# Side-chain substitutions in a minibinder against a carboxymuconolactone decarboxylase family protein

The surface covered by the binder lay across helices and loops of a bacterial carboxymuconolactone decarboxylase family protein. It combined aromatic and aliphatic side chains with exposed backbone groups and a polar edge. The binder was a 63-residue, three-helix protein. All structures and binding outcomes described here were predicted by computer, and none was measured.

Target sequence: MRRSAMSYAIHDKQSAPEASREVLEQAEQAYGFVPNLFGVLAESPAALRAYTAVTDILQHAGLNPVEQQVVMLTVSADNGCTYCVGAHSGLAQMVKMDPAVLEALREQRELPDAKLEVLRRFTLAVLSHRGWVPEAELQTFHEAGYGQREVLDVITIVALKTLSNYTNHIAGTPLDQAFAGLEWEPARATG

Starting binder sequence: QTKREKYREELLRLFDEYTNGKASPELFNAILKTFSKFLRTGDDDDEDDEEIYRFMERLASFL

Co-folded model of the target and the binder:
Amino acid sequence: MRRSAMSYAIHDKQSAPEASREVLEQAEQAYGFVPNLFGVLAESPAALRAYTAVTDILQHAGLNPVEQQVVMLTVSADNGCTYCVGAHSGLAQMVKMDPAVLEALREQRELPDAKLEVLRRFTLAVLSHRGWVPEAELQTFHEAGYGQREVLDVITIVALKTLSNYTNHIAGTPLDQAFAGLEWEPARATG
Amino acid sequence: QTKREKYREELLRLFDEYTNGKASPELFNAILKTFSKFLRTGDDDDEDDEEIYRFMERLASFL
Repeated sequence: MRRSAMSYAIHDKQSAPEASREVLEQAEQAYGFVPNLFGVLAESPAALRAYTAVTDILQHAGLNPVEQQVVMLTVSADNGCTYCVGAHSGLAQMVKMDPAVLEALREQRELPDAKLEVLRRFTLAVLSHRGWVPEAELQTFHEAGYGQREVLDVITIVALKTLSNYTNHIAGTPLDQAFAGLEWEPARATG
Repeated sequence: QTKREKYREELLRLFDEYTNGKASPELFNAILKTFSKFLRTGDDDDEDDEEIYRFMERLASFL
């Protein structure tokens, strides 16, 4: 690994900038711990609050909880974020994602559910084309029953995961003990 | 007692600990592992288990 020279604090409620402390307290109350990602983001109260605000708003999205985790895992595996694939594997289980779908997502393979596979392919198209999705792929997405609301939901999740994935790449964020057993590495990680 | 009934009983006990101030990363992980096992034992259309599913979904909504 080439970035061993930098060290990012994983803040807690005592060490964090004051503007981040309420969010960390809320996480502690909700989970019994501060997720390491939140501890890293807390160095920038704006970054931390952006992450939690978007996460909260997504509870009202058109994509259902399983579909949201398909997009979260697709983005995170494509970006190679070991932390986020691990954490979202846990969240996917918590929302009852089919284990075969989760395994396919972690291995970056075609999903054994046709509608979810369309969602995965569309998400990859958004990423690889930087939003300039080919007409045929957009049409396939709509034919699977997804509308403009879900297009924008996918883009919202891409933005959210860019924030967390890139943060974790730079900071080297370790996976929390809460997700022990769900560790993940890219299949062909080469530097 | 079936494996599913055993895991259901254990999940309800762990949820009780979680809501009574014993939340921790270790308890979170135990809930995750037990829930994964629970899901593998049966049909997720069983209405008897809605309390468990709602708890897990609420827990997931904060991350």

Each candidate was made from, and compared with, the working design, which began as the starting binder and was replaced only when a candidate was predicted to bind better. Residues belong to the binder unless marked as the target's.

## 1. Positions 23, 39, 44 and 62

The first candidate changed Ala23 to Leu, Leu39 to Gly, Asp44 to Pro and Phe62 to Asp. Ala23 had grazed target Tyr31 and Gly32, Leu39 had rested on target Lys96, and Asp44 had no lasting contact. Phe62 had packed against target Tyr31, also hydrogen-bonding to it through its backbone.

Binding was predicted to weaken greatly. Leu23 settled against target Tyr31 and Gly32, but Gly39 lost contact, and the backbone bonds from positions 62 and 63 disappeared. A carboxylate probably replaced the nonpolar ring poorly.

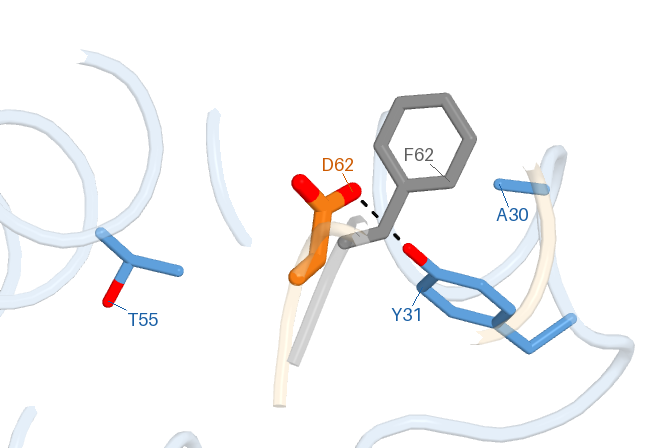
Phe62 to Asp beside target Ala30, Tyr31 and Thr55, with the old side chain gray, the new one orange and target residues blue. Only one of the repeated predictions is pictured each time, with dashes for its possible hydrogen bonds; the text follows the consensus of the predictions, so the two can differ.

## 2. Positions 35 and 36

Phe35 to Leu was paired with Ser36 to Ile. Phe35 had spanned target Gln93, Met94 and Lys96, while Ser36 only brushed target Gln93.

The pair was computed to be strongly unfavorable. Ile36 reached target Gln93 and Pro99, but Leu35 missed target Lys96, and Tyr18 and Phe28 stopped packing on target Tyr31. These distant losses suggested that the binder had shifted.

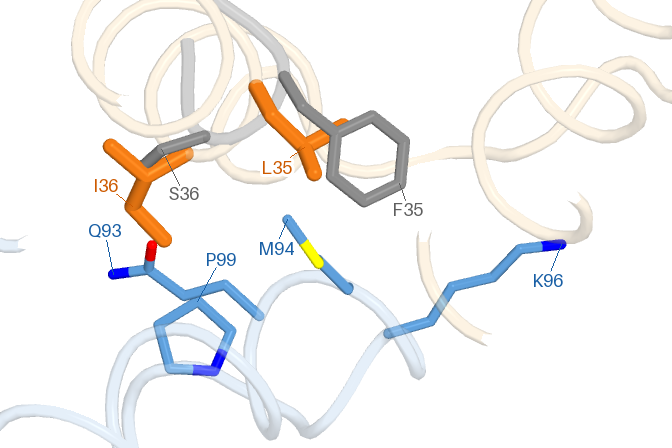
Phe35 to Leu and Ser36 to Ile, with target Gln93, Met94, Lys96 and Pro99.

## 3. Positions 18, 29, 36 and 63

This candidate combined Tyr18 to Lys, Asn29 to Met, Ser36 to Asn and Leu63 to Val. Tyr18 had hydrogen-bonded to the backbone of target Ala30 and Tyr31, and Asn29 to that of target Ala178 and Ala180. Ser36 was peripheral, whereas Leu63 had touched target Tyr31, Pro35 and Leu91.

By the model, it was far less likely to bind, and it could not be placed reliably. Methionine cannot reproduce an amide's hydrogen bonds, which offered one possible cause.

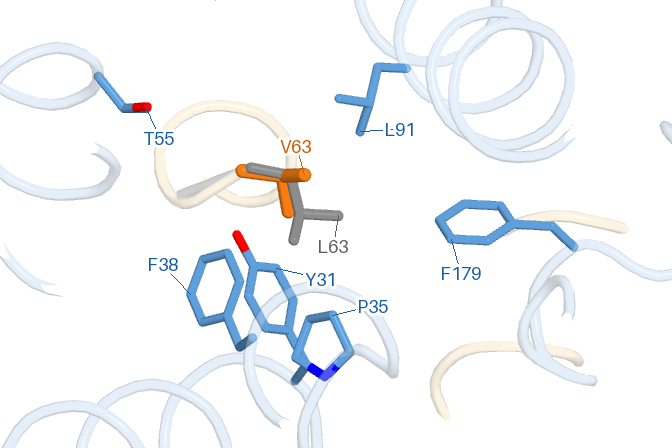
Leu63 to Val, with target Tyr31, Pro35, Phe38, Leu91 and Phe179.

## 4. Positions 25 and 35

Pro25 to Ile altered a contact with target Phe33 and Ala178, and Phe35 to Ser replaced the ring lying over target Gln93, Met94 and Lys96.

The modelled interaction became weaker. Ile25 added target Gln177, but Ser35 made no stable contact and Phe28 left target Met94. Serine was probably too small to cover this patch.

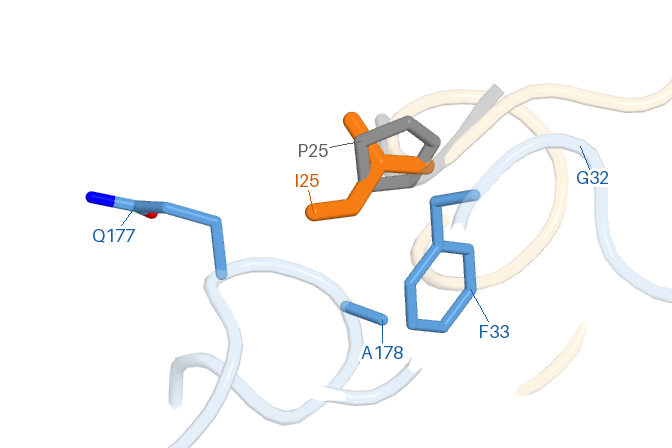
Pro25 to Ile, with target Gly32, Phe33, Gln177 and Ala178.

## 5. Positions 18, 24, 33 and 62

The substitutions were Tyr18 to Val, Ser24 to Asn, Lys33 to Leu and Phe62 to Leu. Tyr18 and Phe62 had both engaged target Tyr31. Ser24 had skimmed target residues 31 to 33, and Lys33 target Ala180.

The candidate was predicted to bind much worse. Leu62 held target Tyr31 and added target Ala30, while Asn24 and Leu33 remained marginal. Val18 lost contact altogether, suggesting that this position needed a longer reach.

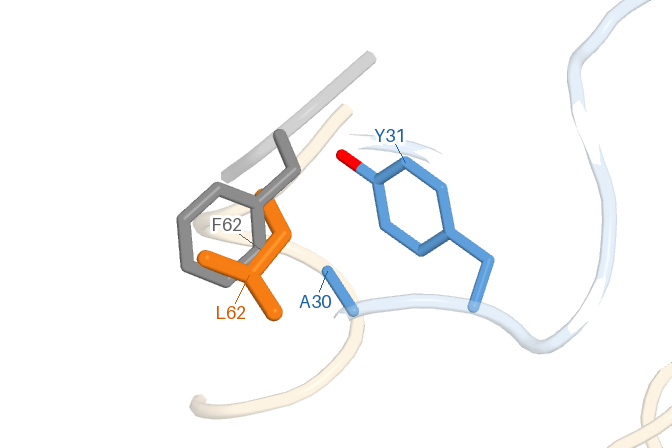
Phe62 to Leu, with target Ala30 and Tyr31.

## 6. Positions 32, 35, 60 and 63

Here Leu32 went to Val, Phe35 to Tyr, Ala60 to Glu and Leu63 to Met. The first three had all touched target Met94, with Leu32 also covering target Gly90 and Phe179. Leu63 had reached target Tyr31, Pro35 and Leu91.

The set was predicted to weaken binding sharply. Tyr35 preserved the ring's contacts and Met63 traded target Pro35 for Phe179, but Val32 retained only target Met94. Glu60 brought a charge against target Met94 and Val95. Both the shortening and the charge plausibly ill suited this nonpolar region.

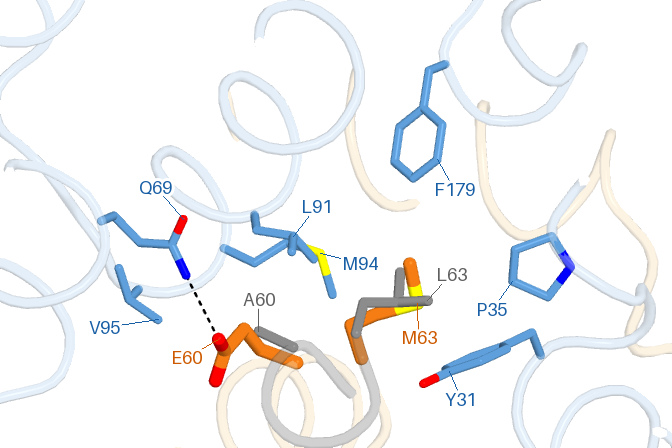
Leu63 to Met and Ala60 to Glu, with target Tyr31, Pro35, Leu91, Met94, Val95 and Phe179.

## 7. Positions 28 and 53

Phe28 to Trp was combined with Tyr53 to Glu. Phe28 had sat among target Tyr31, Phe33, Met94, Ala178 and Phe179, and Tyr53 against target Lys96.

The modelled interaction became much weaker, although Glu53 formed a salt bridge with target Lys96 and Trp28 hydrogen-bonded to the backbone of target Tyr31. Trp28 lost target Phe179, and Tyr18 lost target Tyr31, so the larger ring may have disturbed its neighbors.

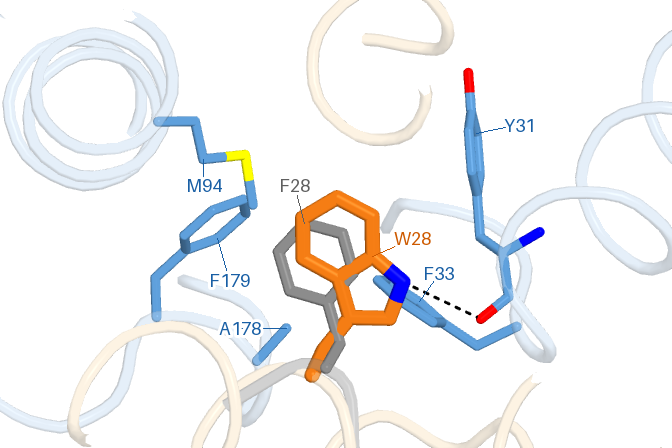
Phe28 to Trp, with target Tyr31, Phe33, Met94, Ala178 and Phe179.

## 8. Positions 25, 35, 44 and 56

This candidate carried Pro25 to Ala, Phe35 to Tyr, Asp44 to Pro and Met56 to Leu. Pro25 had met target Phe33 and Ala178, Phe35 and Met56 had shared target Met94, and Asp44 had no steady partner.

Predicted binding was essentially unchanged, and the working design was retained. Ala25 and Leu56 kept their predecessors' contacts, though Tyr35 lost target Lys96. The chemistry at the interface had apparently changed too little to matter.

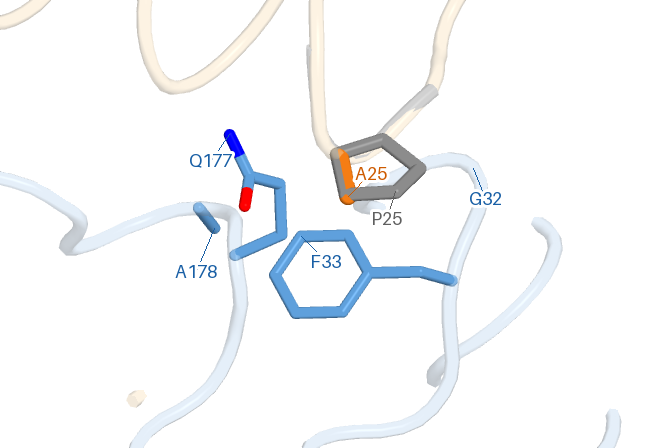
Pro25 to Ala, with target Gly32, Phe33, Gln177 and Ala178.

## 9. Positions 25 and 62

Pro25 to Ala, beside target Phe33 and Ala178, was next paired with Phe62 to Ile, whose ring had packed only on target Tyr31.

This candidate was predicted to bind far better, and it became the working design. Ala25 kept the same partners, while Ile62 touched target Tyr31, Phe33, Pro35 and Leu91. Backbone bonds from positions 62 and 63 to target Tyr31 were lost, as was the Tyr18 bond to target Ala30. The branched side chain's broader nonpolar packing probably outweighed these losses, although neither substitution was tested alone.

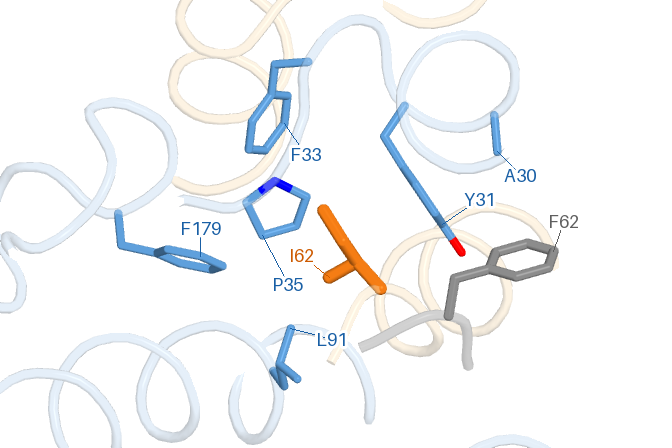
Phe62 to Ile, with target Tyr31, Phe33, Pro35, Leu91 and Phe179.

## 10. Positions 26, 29, 35 and 63

The changes were Glu26 to His, Asn29 to Val, Phe35 to Ala and Leu63 to Ile. Glu26 had touched target Gln177, Asn29 had bonded to the nearby target backbone, and Phe35 had covered target Met94 and Lys96. Leu63 now lay against target Pro35, Phe38 and Phe179.

The combination was computed to be highly unfavorable and yielded no dependable binding geometry. Removing an amide and an aromatic contact together may have been too costly.

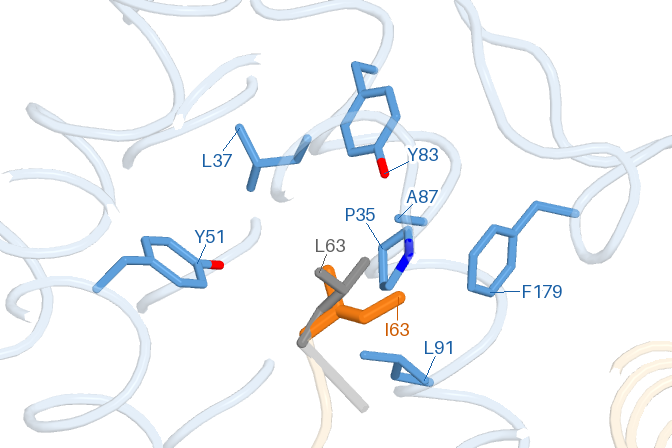
Leu63 to Ile, with target Pro35, Leu37, Tyr51, Leu91 and Phe179.

## 11. Positions 58 and 60

Arg58 to Val replaced a residue that scarcely reached target Tyr31, and Ala60 to Trp one that fitted against target Leu91 and Met94.

The model made binding much less likely. Val58 had no lasting contact, Trp60 lay on target Pro65 and Val95 instead, and Tyr18 lost target Tyr31. The indole seemed too large for alanine's space.

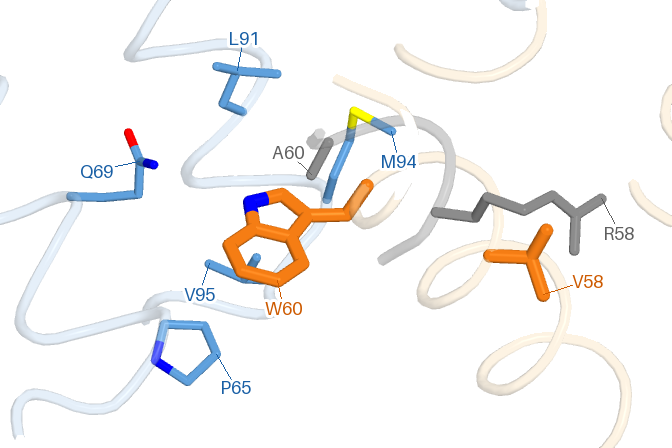
Ala60 to Trp and Arg58 to Val, with target Pro65, Leu91, Met94 and Val95.

## 12. Positions 26, 53, 60 and 61

This candidate changed Glu26 to Pro, Tyr53 to Phe, Ala60 to Leu and Ser61 to Phe. The original residues had respectively met target Gln177, target Lys96, target Leu91 and Met94, and, faintly, target Tyr31.

Predicted binding was far worse. Pro26 and Phe53 kept their partners, and Phe61 gained target Gln59 and a backbone bond to target Tyr31. However, Leu60 exchanged target Met94 for Val95, and Ile62 lost target Leu91, perhaps because added bulk displaced the third helix.

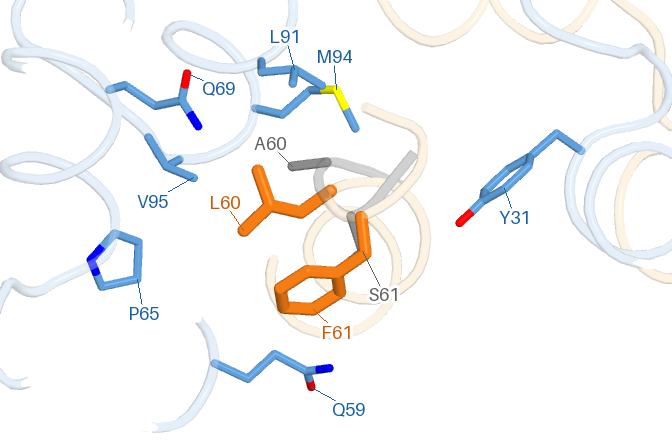
Ala60 to Leu and Ser61 to Phe, with target Tyr31, Gln59, Leu91, Met94 and Val95.

## 13. Positions 36, 39, 56 and 60

Ser36 to Ile and Leu39 to Tyr, near target Gln93 and Lys96 respectively, accompanied Met56 to Ala and Ala60 to Lys, both at contacts with target Met94.

The modelled interaction weakened greatly despite new hydrogen bonds, including one from Tyr39 to the backbone of target Lys96. Ile36 packed on target Gln93, and Ala56 still touched target Met94. Lys60 lay against target Leu91 and Val95, where a long, charged residue was probably a poor fit.

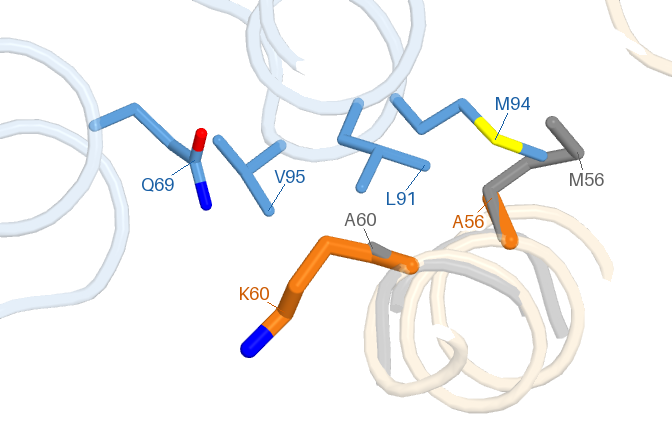
Ala60 to Lys and Met56 to Ala, with target Leu91, Met94 and Val95.

## 14. Positions 25 and 26

Ala25 to Leu and Glu26 to Asp altered adjacent residues, the first touching target Phe33 and Ala178, the second target Gln177.

The pair was predicted to weaken binding substantially. Leu25 gained a backbone bond to target Gly32, but Asp26 lost contact, Tyr18 left target Tyr31, and Phe28 left target Met94. The larger residue at 25 may have nudged the second helix aside.

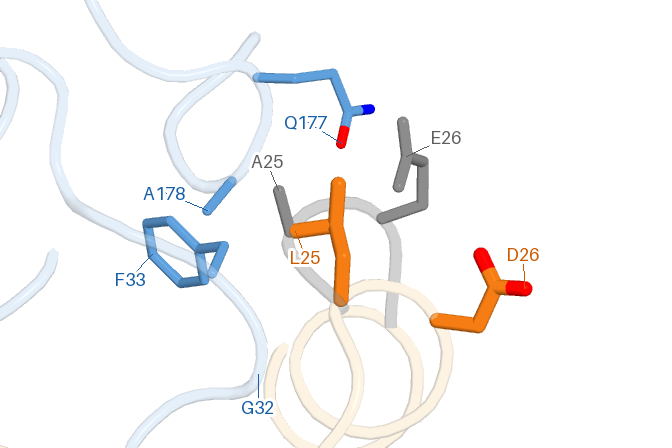
Ala25 to Leu and Glu26 to Asp, with target Gly32, Phe33, Gln177 and Ala178.

## 15. Positions 18, 36, 39 and 56

The substitutions were Tyr18 to Trp, Ser36 to Thr, Leu39 to Asn and Met56 to Val. Tyr18 had packed on and bonded to target Tyr31, and Ser36 had grazed target Gln93. Leu39 had touched target Lys96, and Met56 target Met94.

The set was computed to be favorable, and all four entered the working design. Trp18 packed on target Tyr31 without the hydrogen bond, Thr36 contacted target Gln93 more firmly, and Asn39 and Val56 kept their partners. A broader ring and a more polar edge might both have helped, but the contacts did not single out a cause.

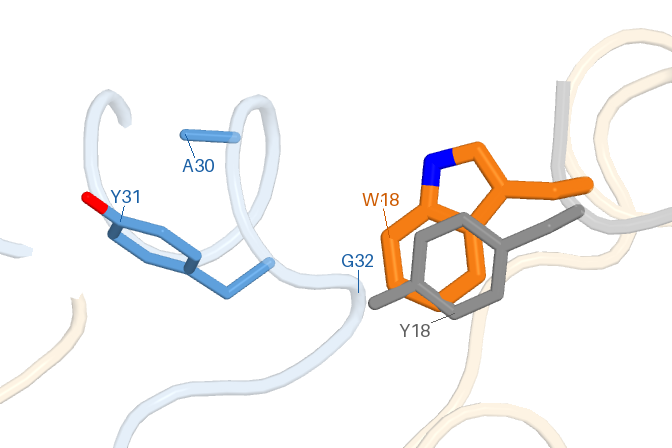
Tyr18 to Trp, with target Ala30, Tyr31 and Gly32.

## 16. Positions 26, 28, 32 and 60

This candidate combined Glu26 to Ala, Phe28 to Met, Leu32 to Ala and Ala60 to Met. Glu26 had touched target Gln177, Phe28 and Leu32 had jointly covered target Met94 and Phe179, and Ala60 now only skimmed target Leu91, Met94 and Val95.

It was far less likely to bind, by the model, and no trustworthy complex emerged. Losing the ring at 28 and most of the side chain at 32 probably hollowed out the center of the interface.

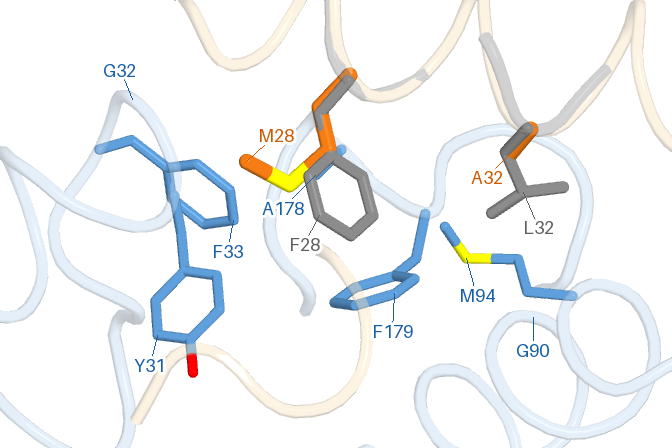
Phe28 to Met and Leu32 to Ala, overlaid on the working design's pose, with target Phe33, Gly90, Met94, Ala178 and Phe179.

## The resulting design and what the target favored

Candidate 15 was the best overall. It carried Trp18, Ala25, Thr36, Asn39, Val56 and Ile62, had a confidently modelled interface, and was predicted to bind far better than the starting binder.

Final binder sequence: QTKREKYREELLRLFDEWTNGKASAELFNAILKTFTKFNRTGDDDDEDDEEIYRFVERLASIL

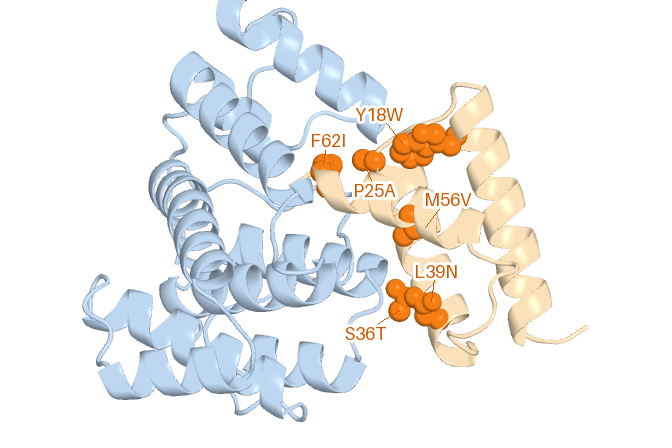
The whole final complex, with the target pale blue, the binder pale orange and side chains differing from the start shown as orange spheres.

Because substitutions always came in groups, preferences at single positions remained inferences. The predictions favored a nonpolar center, with Phe28 and Leu32 over target Met94 and Phe179, Ile62 against target Tyr31, Phe33, Pro35 and Leu91, and Leu63 against target Pro35, Phe38 and Phe179. Around it, they favored aromatic rings at 18, facing target Tyr31, and at 35, over target Met94 and Lys96. The amide of Asn29 suited the backbone of target Ala178 and Ala180, and modest polar residues at 36 and 39 suited target Gln93 and Lys96.

The predictions also favored small residues at 25 and 60: every candidate that enlarged Ala60 fared much worse. Other changes to avoid were shrinking positions 32 and 35, replacing Phe28, Asn29 or Leu63, and placing charge against the nonpolar center. Added hydrogen bonds or a salt bridge did not rescue predicted binding when the surrounding packing was disturbed.